Student: The target is a BLUF domain-containing protein from Hyphomicrobiales, possibly just one domain of it: MAVRLVYASKLASGVKSSDIDAIAATSADRNARRGITGILALDGDHVCQILEGPDADVSSLFDTIIKDRRHEGVVELHRTPIDRPRFAGWGMARRPMIDVVMMAYAD

The starting design is a 69-residue minibinder: NKAQKEVLYVIALLLLDRYKEIKKAAKEFKKKSKSDKKKAKRTKRILKKIKEKHPNPELKKIYKEMEAL

Here is the predicted structure of the unmutated complex.
């Protein structure tokens, strides 16, 4: 059973957007092997990310994300069942956060 | 918590601003686009879904402003 989850958060003090780019690059391969794809948006110090994949794997990753001290104020905006991922491939790119939010509610 | 409320406020504000941008653009070009109407409706619907999932008194002003448009 696959899901799409979108959350938003705020980077912790002292965390730069370049730090997040590097982390996303090193984790993309590991997430893809678990069938997790998505898009990350950075807008100043605010983060929005779409995660798509098997429910259990997405939920496990999200639990890890919630505990990550590099950001705070994690809010799950939307979670919905999906038939197949729409954001295949790890899309770590600077996109307007509002565009990513709106993409997460597709259907 | 306070950080979560701040994050939620930013998201709601972005949705409200995007809605205003779509409506303003449609008005200035004097051309009724089916795509623009769909985008505006989706933007408002998304904000309503967020309101339902995360009730927040601090967002009432944003919700009220959107409904007035």
């Amino acid at each position: 059973m696959a899901v799409r989850l979108v959350y938003a958060s705020k980077l912790a003090s002292g965390v730069k957007s370049s730090d997040i780019d590097a982390i996303a690059a090193t984790s993309a391969d590991r997430n893809a092997r678990r069938g997790i794809t998505g898009i990350l948006a950075l807008d100043g110090d605010h983060v929005c990310q779409i995660l798509e994949g098997p429910d259990a794997d997405v939920s496990s990753l999200f639990d890890t994300i919630i505990k990550d001290r590099r950001h705070e104020g994690v809010v799950e905006l939307h979670r919905t069942p999906i038939d197949r991922p729409r954001f295949a491939g790890w899309g770590m790119a600077r996109r307007p956060m509002i565009d990513v939010v709106m993409m997460a509610y597709a259907d | 918590n306070k950080a979560q409320k701040e994050v939620l406020y930013v998201i709601a504000l972005l949705l409200l601003d995007r809605y205003k941008e779509i409506k303003k653009a449609a008005k200035e070009f004097k051309k009724k686009s089916k795509s623009d109407k769909k985008k505006a409706k989706r933007t408002k619907r998304i904000l309503k879904k967020i309101k339902e999932k995360h009730p927040n008194p601090e967002l009432k002003k944003i919700y009220k402003e959107m409904e007035a448009l």

How does it sit?

Tutor: Its first helix lies across the target's strands and reaches a target helix, with binder V7, I11, L14 and L15 supplying a hydrophobic face. Its second helix meets target M102, Y105, E76 and L77. Binder E6, R18 and K53 form salt bridges with target K10, D99 and E76, respectively. Every structure and binding outcome here is computed, not measured.

Student: What does V10L do in the binder's first helix?

Tutor: It is predicted to weaken binding greatly. The valine rests against target H46, whereas the leucine mutant has no reliable docked structure. Leucine's forked end may fit poorly there.

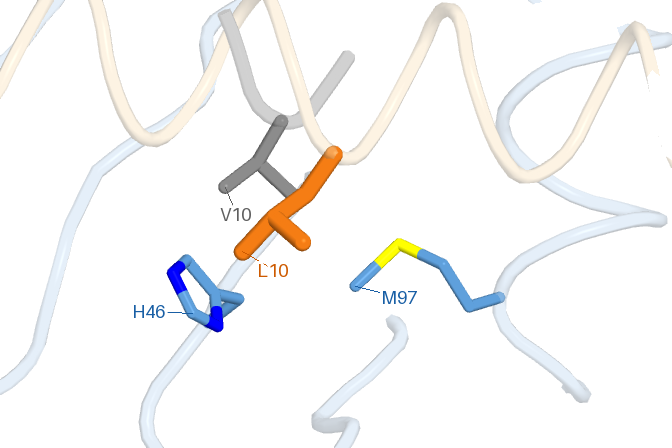
V10L is shown near target H46 and M97, with the old side chain gray, the new one orange and target residues blue. Throughout, dashed lines are the polar contacts of just the one model drawn; only those that persist from model to model count as bonds in the text.

Student: And V7L, a turn earlier?

Tutor: It ranks far lower. Valine nestles against target A8, S9, G73 and V75. Leucine keeps only S9 of these and shifts toward K10 and H46, while binder I11 loses target A8 and L77. The longer side chain seems to displace the helix.

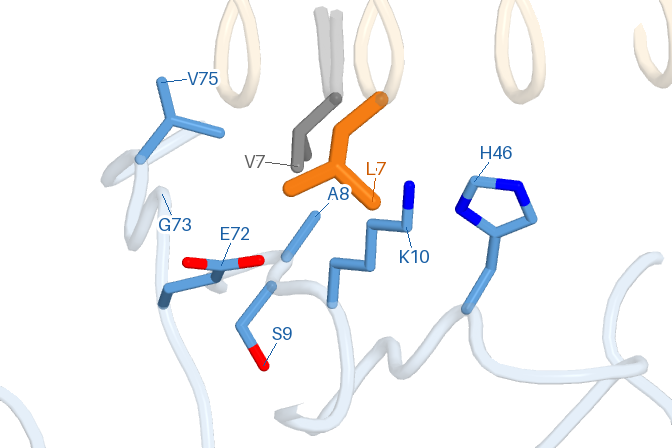
V7L is shown with target A8, S9, K10, H46, G73 and V75.

Student: What about I11N?

Tutor: It is expected to reduce affinity sharply. Isoleucine sits among target A8, L77 and M97, and with asparagine no dependable pose emerges. Burying a polar amide in that hydrophobic patch is probably costly.

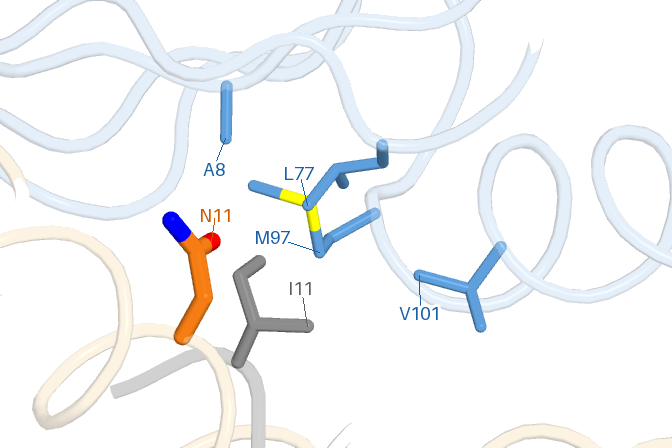
I11N is shown with target A8, L77, M97 and V101.

Student: How does K53Y, in the second helix, fare?

Tutor: It ranks about level, so the starting design remains the incumbent. Tyrosine still leans on target E76 and L77, replacing the salt bridge to E76 with a hydrogen bond. A positive charge appears dispensable here.

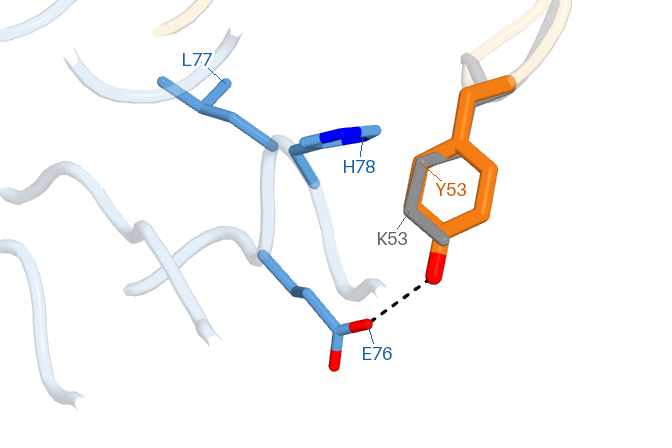
K53Y is shown with target E76, L77 and H78.

Student: What happens with L15R?

Tutor: This mutant is expected to be a much weaker binder. Leucine lies against target I98, and the arginine version cannot be placed with confidence. A charged group likely suits that nonpolar surface badly.

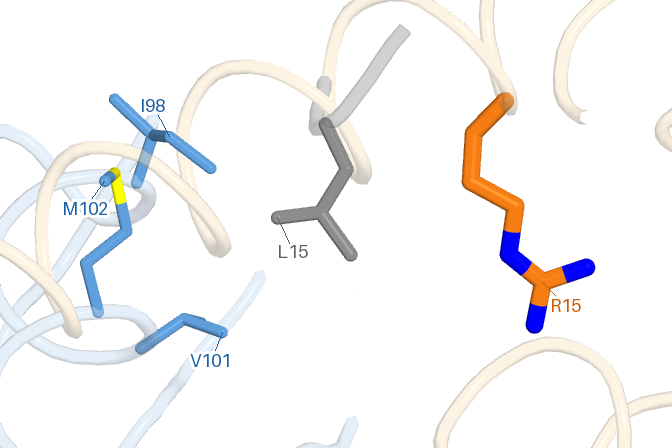
L15R is overlaid on the earlier design's pose, near target I98, V101 and M102.

Student: And L15K?

Tutor: It also ranks far lower, again without a trustworthy pose. Lysine's slimmer chain is no substitute for leucine against target I98, which suggests the trouble is shared charge more than arginine's shape.

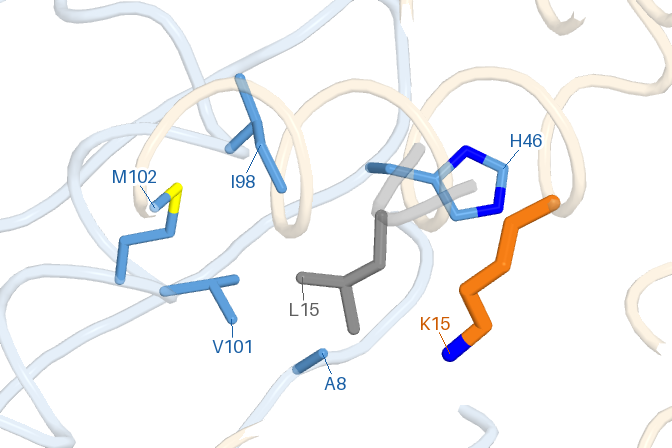
L15K is overlaid on the earlier design's pose, near target I98, V101 and M102.

Student: What does I46L do in the second helix?

Tutor: It is predicted to weaken binding substantially. Isoleucine touches target M102 and Y105. Leucine trades M102 for V101, and binder R42 loses its hydrogen bond to the M102 backbone. These side chains are isomers, so the branch position probably matters.

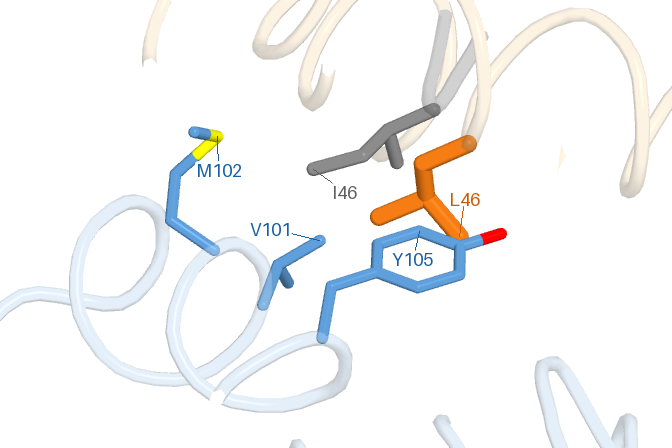
I46L is shown with target V101, M102 and Y105.

Student: And K49Q, a turn further along?

Tutor: It is expected to enhance affinity, and this mutant becomes the incumbent. Both lysine and glutamine lie against target Y105, and binder V7 loses its touch on target V75, so the contacts don't explain the gain. A neutral amide may simply suit this lysine-rich helix.

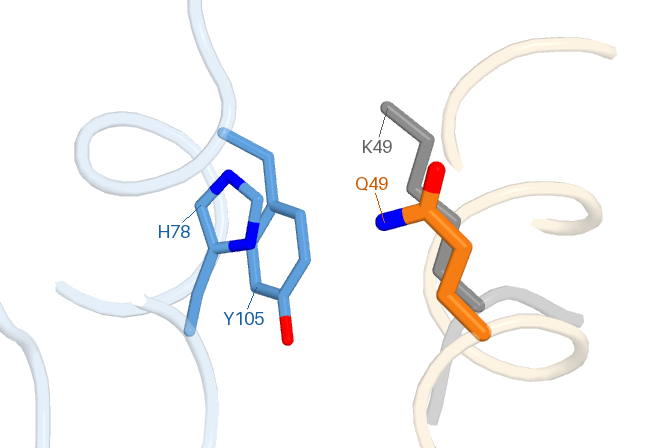
K49Q is shown with target H78 and Y105.

Student: What does V7L do with K49Q in place?

Tutor: It ranks far below the incumbent. Valine still fits against target A8, S9 and G73, while leucine now yields no reliable pose. The space seems too tight in either background.

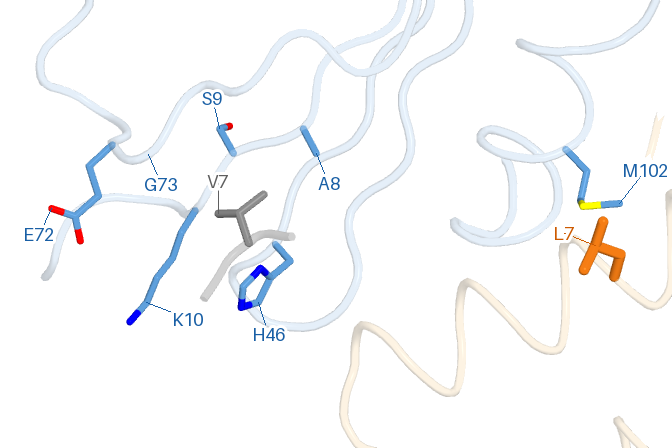
V7L is overlaid on the earlier design's pose, near target A8, S9, K10 and G73.

Student: How about R42L, in the second helix?

Tutor: Predicted affinity is about unchanged, and the incumbent stays. Arginine touches target M102 and A106 and hydrogen-bonds to the M102 backbone. Leucine gives up that bond but lies against M102 and Y105, which perhaps compensates.

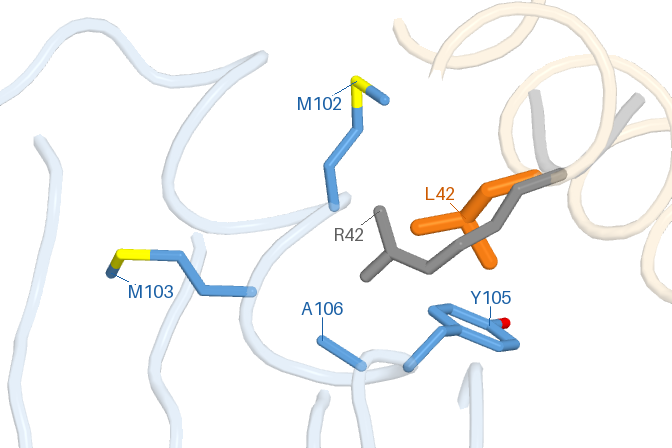
R42L is shown with target M102, M103, Y105 and A106.

Student: And I46M?

Tutor: Expect a much weaker binder. Methionine keeps target M102 and Y105 and adds V101, yet binder R18 loses its salt bridge to target D99 and binder R42 its backbone hydrogen bond. Like leucine, methionine lacks isoleucine's branch near the backbone, and may seat the helices differently.

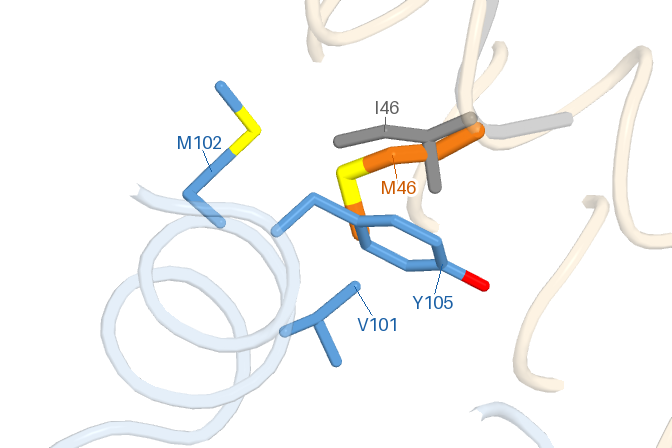
I46M is shown with target V101, M102 and Y105.

Student: What about V7K?

Tutor: It is expected to reduce affinity severely. Valine's fit against target A8, S9 and G73 gives way to an uncertain pose. Lysine is long and charged, and this spot appears to suit something compact.

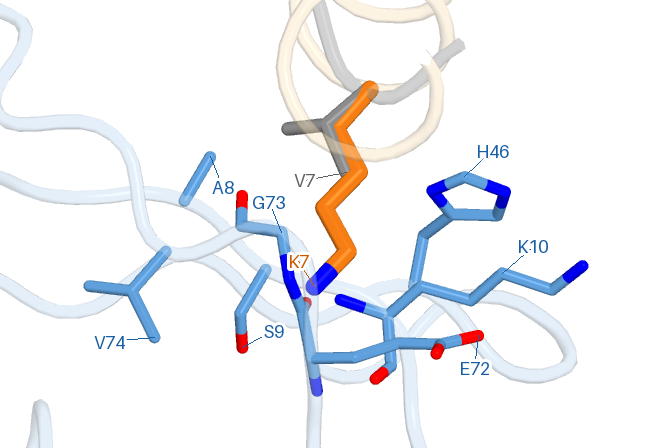
V7K is overlaid on the earlier design's pose, near target A8, S9, K10 and G73.

Student: What does H54Y do, in the loop after the second helix?

Tutor: It ranks about the same and is not kept. Tyrosine preserves histidine's contact with target V75 and the hydrogen bond to the E76 backbone, adding some packing against E76. Either ring seems adequate.

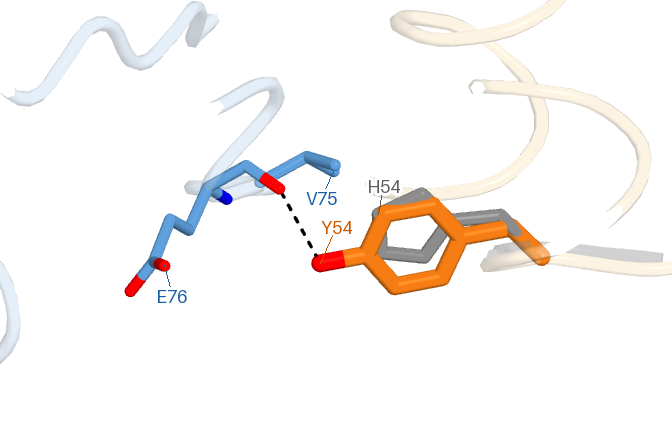
H54Y is shown with target V75 and E76.

Student: And I11V?

Tutor: It is predicted to weaken binding greatly. In the incumbent, isoleucine reaches target A8, L77, M97 and V101, but valine reaches only L77. Binder R18 and R42 also lose their polar links to the target. Being hydrophobic is apparently insufficient unless the side chain fills the space.

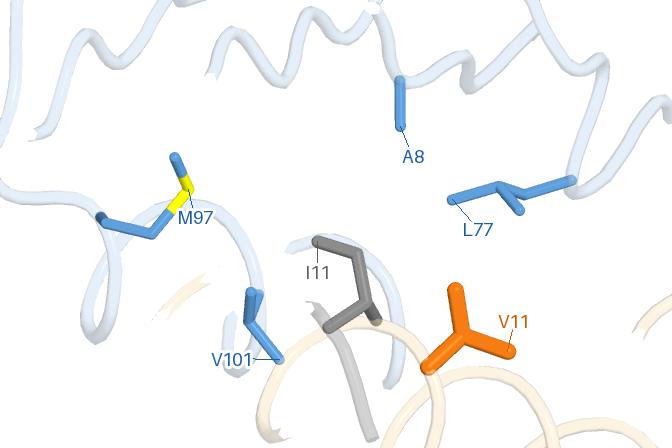
I11V is shown with target A8, L77, M97 and V101.

Student: What about N1Y, at the binder's N-terminus?

Tutor: It ranks far lower. Asparagine only grazes target G73, yet the tyrosine mutant has no convincing pose. So faint a contact doesn't account for the drop.

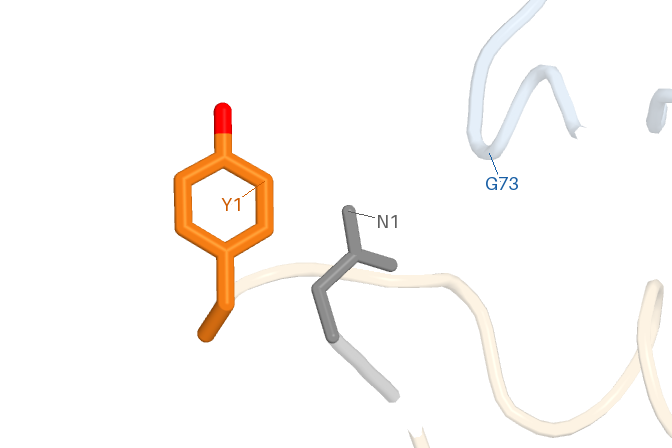
N1Y is shown with target G73.

Student: And A3I, near the start of the first helix?

Tutor: Affinity is expected to fall steeply. Alanine touches target E72, and isoleucine adds K10 and G73, but binder R18 and K53 lose their salt bridges to target D99 and E76. Extra bulk may tilt the whole binder.

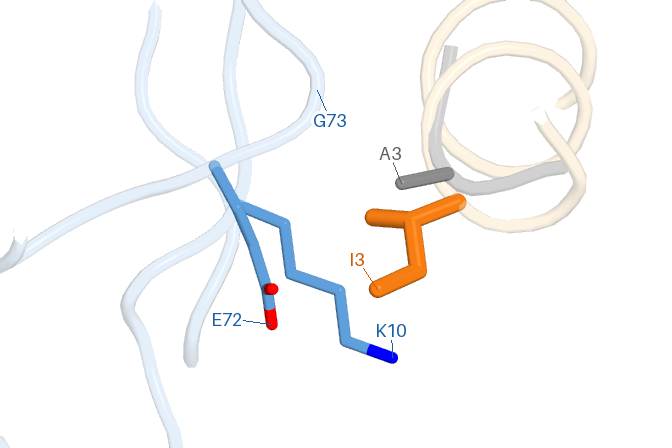
A3I is shown with target K10, E72 and G73.

Student: How does V10M fare?

Tutor: It ranks level with the incumbent, which stays. Methionine keeps valine's contact with target H46 and extends to M97. Size alone therefore seems not to be leucine's problem here, since a flexible, unbranched chain is accommodated.

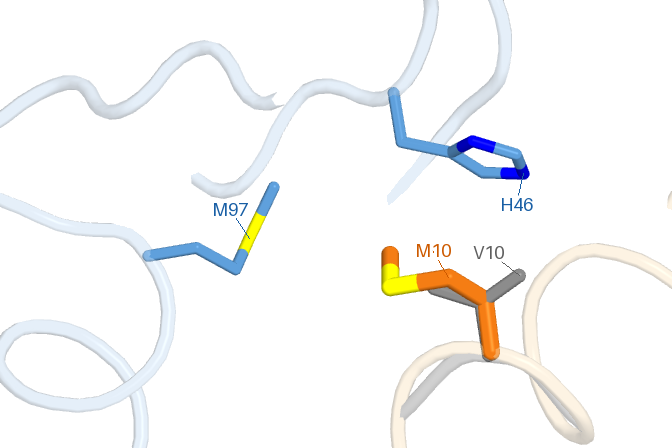
V10M is shown with target H46 and M97.

Student: What does I50F do in the second helix?

Tutor: It is predicted to weaken binding. Both side chains only brush target L77 and Y105, so the contacts offer no explanation. The ring might disturb the binder's own packing.

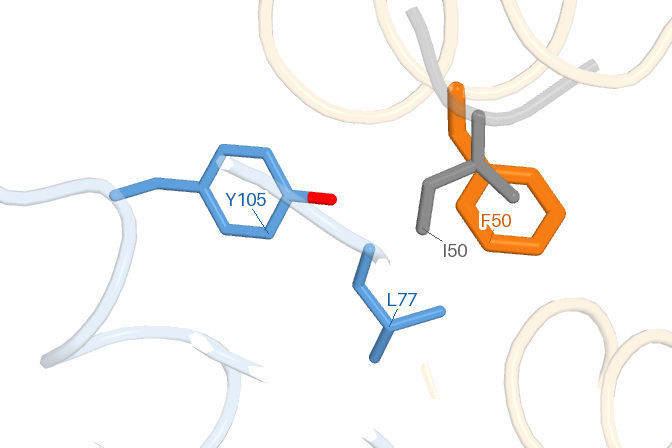
I50F is shown with target L77 and Y105.

Student: And R42K?

Tutor: It is expected to be a stronger binder and becomes the incumbent. Lysine keeps arginine's hydrogen bond to the target M102 backbone, adds one to the Y105 backbone and forms a salt bridge with D107. Binder R45 also gains a hydrogen bond to the target A106 backbone. Lysine's compact charged tip probably fits among these oxygens better than arginine's broad one.

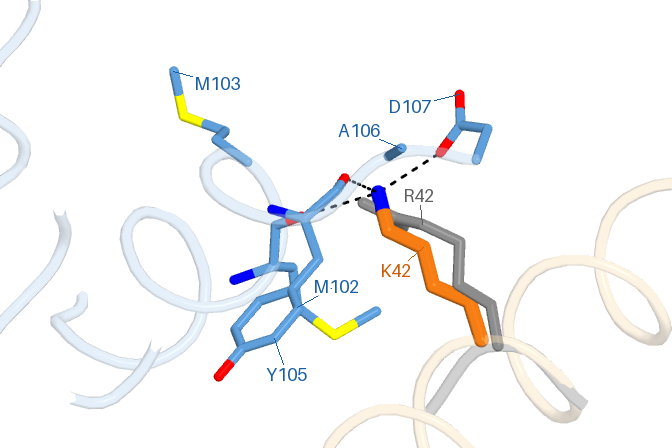
R42K is shown with target M102, Y105, A106 and D107.

Student: Which design is best overall?

Tutor: The one carrying K49Q+R42K, which ranks far above the start and has a confidently predicted interface: NKAQKEVLYVIALLLLDRYKEIKKAAKEFKKKSKSDKKKAKKTKRILKQIKEKHPNPELKKIYKEMEAL

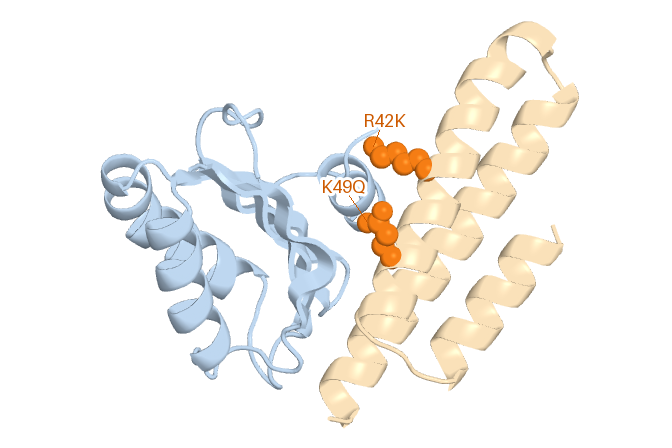
The final complex is shown with the target pale blue, the binder pale orange and the side chains that differ from the start as orange spheres.

Student: So what does this target want from a binder?

Tutor: The predictions favor a closely fitted hydrophobic center: compact V7 against target A8, S9 and G73, I11 filling the patch at target A8, L77 and M97, nonpolar L15 on target I98, and I46 on target M102 and Y105. Binder position 10 accepts valine or methionine beside target H46.

At the rim, they favor lysine at binder position 42, reaching target D107 and the nearby backbone, and glutamine at 49. Binder positions 53 and 54 tolerate tyrosine without gain.

They disfavor charge at binder positions 7 and 15, a polar or shorter side chain at 11, leucine at 7, 10 or 46, methionine at 46, and added bulk at 1, 3 or 50. Even a conservative swap in the center can carry a large predicted cost, and extra local contacts need not make up for those lost elsewhere.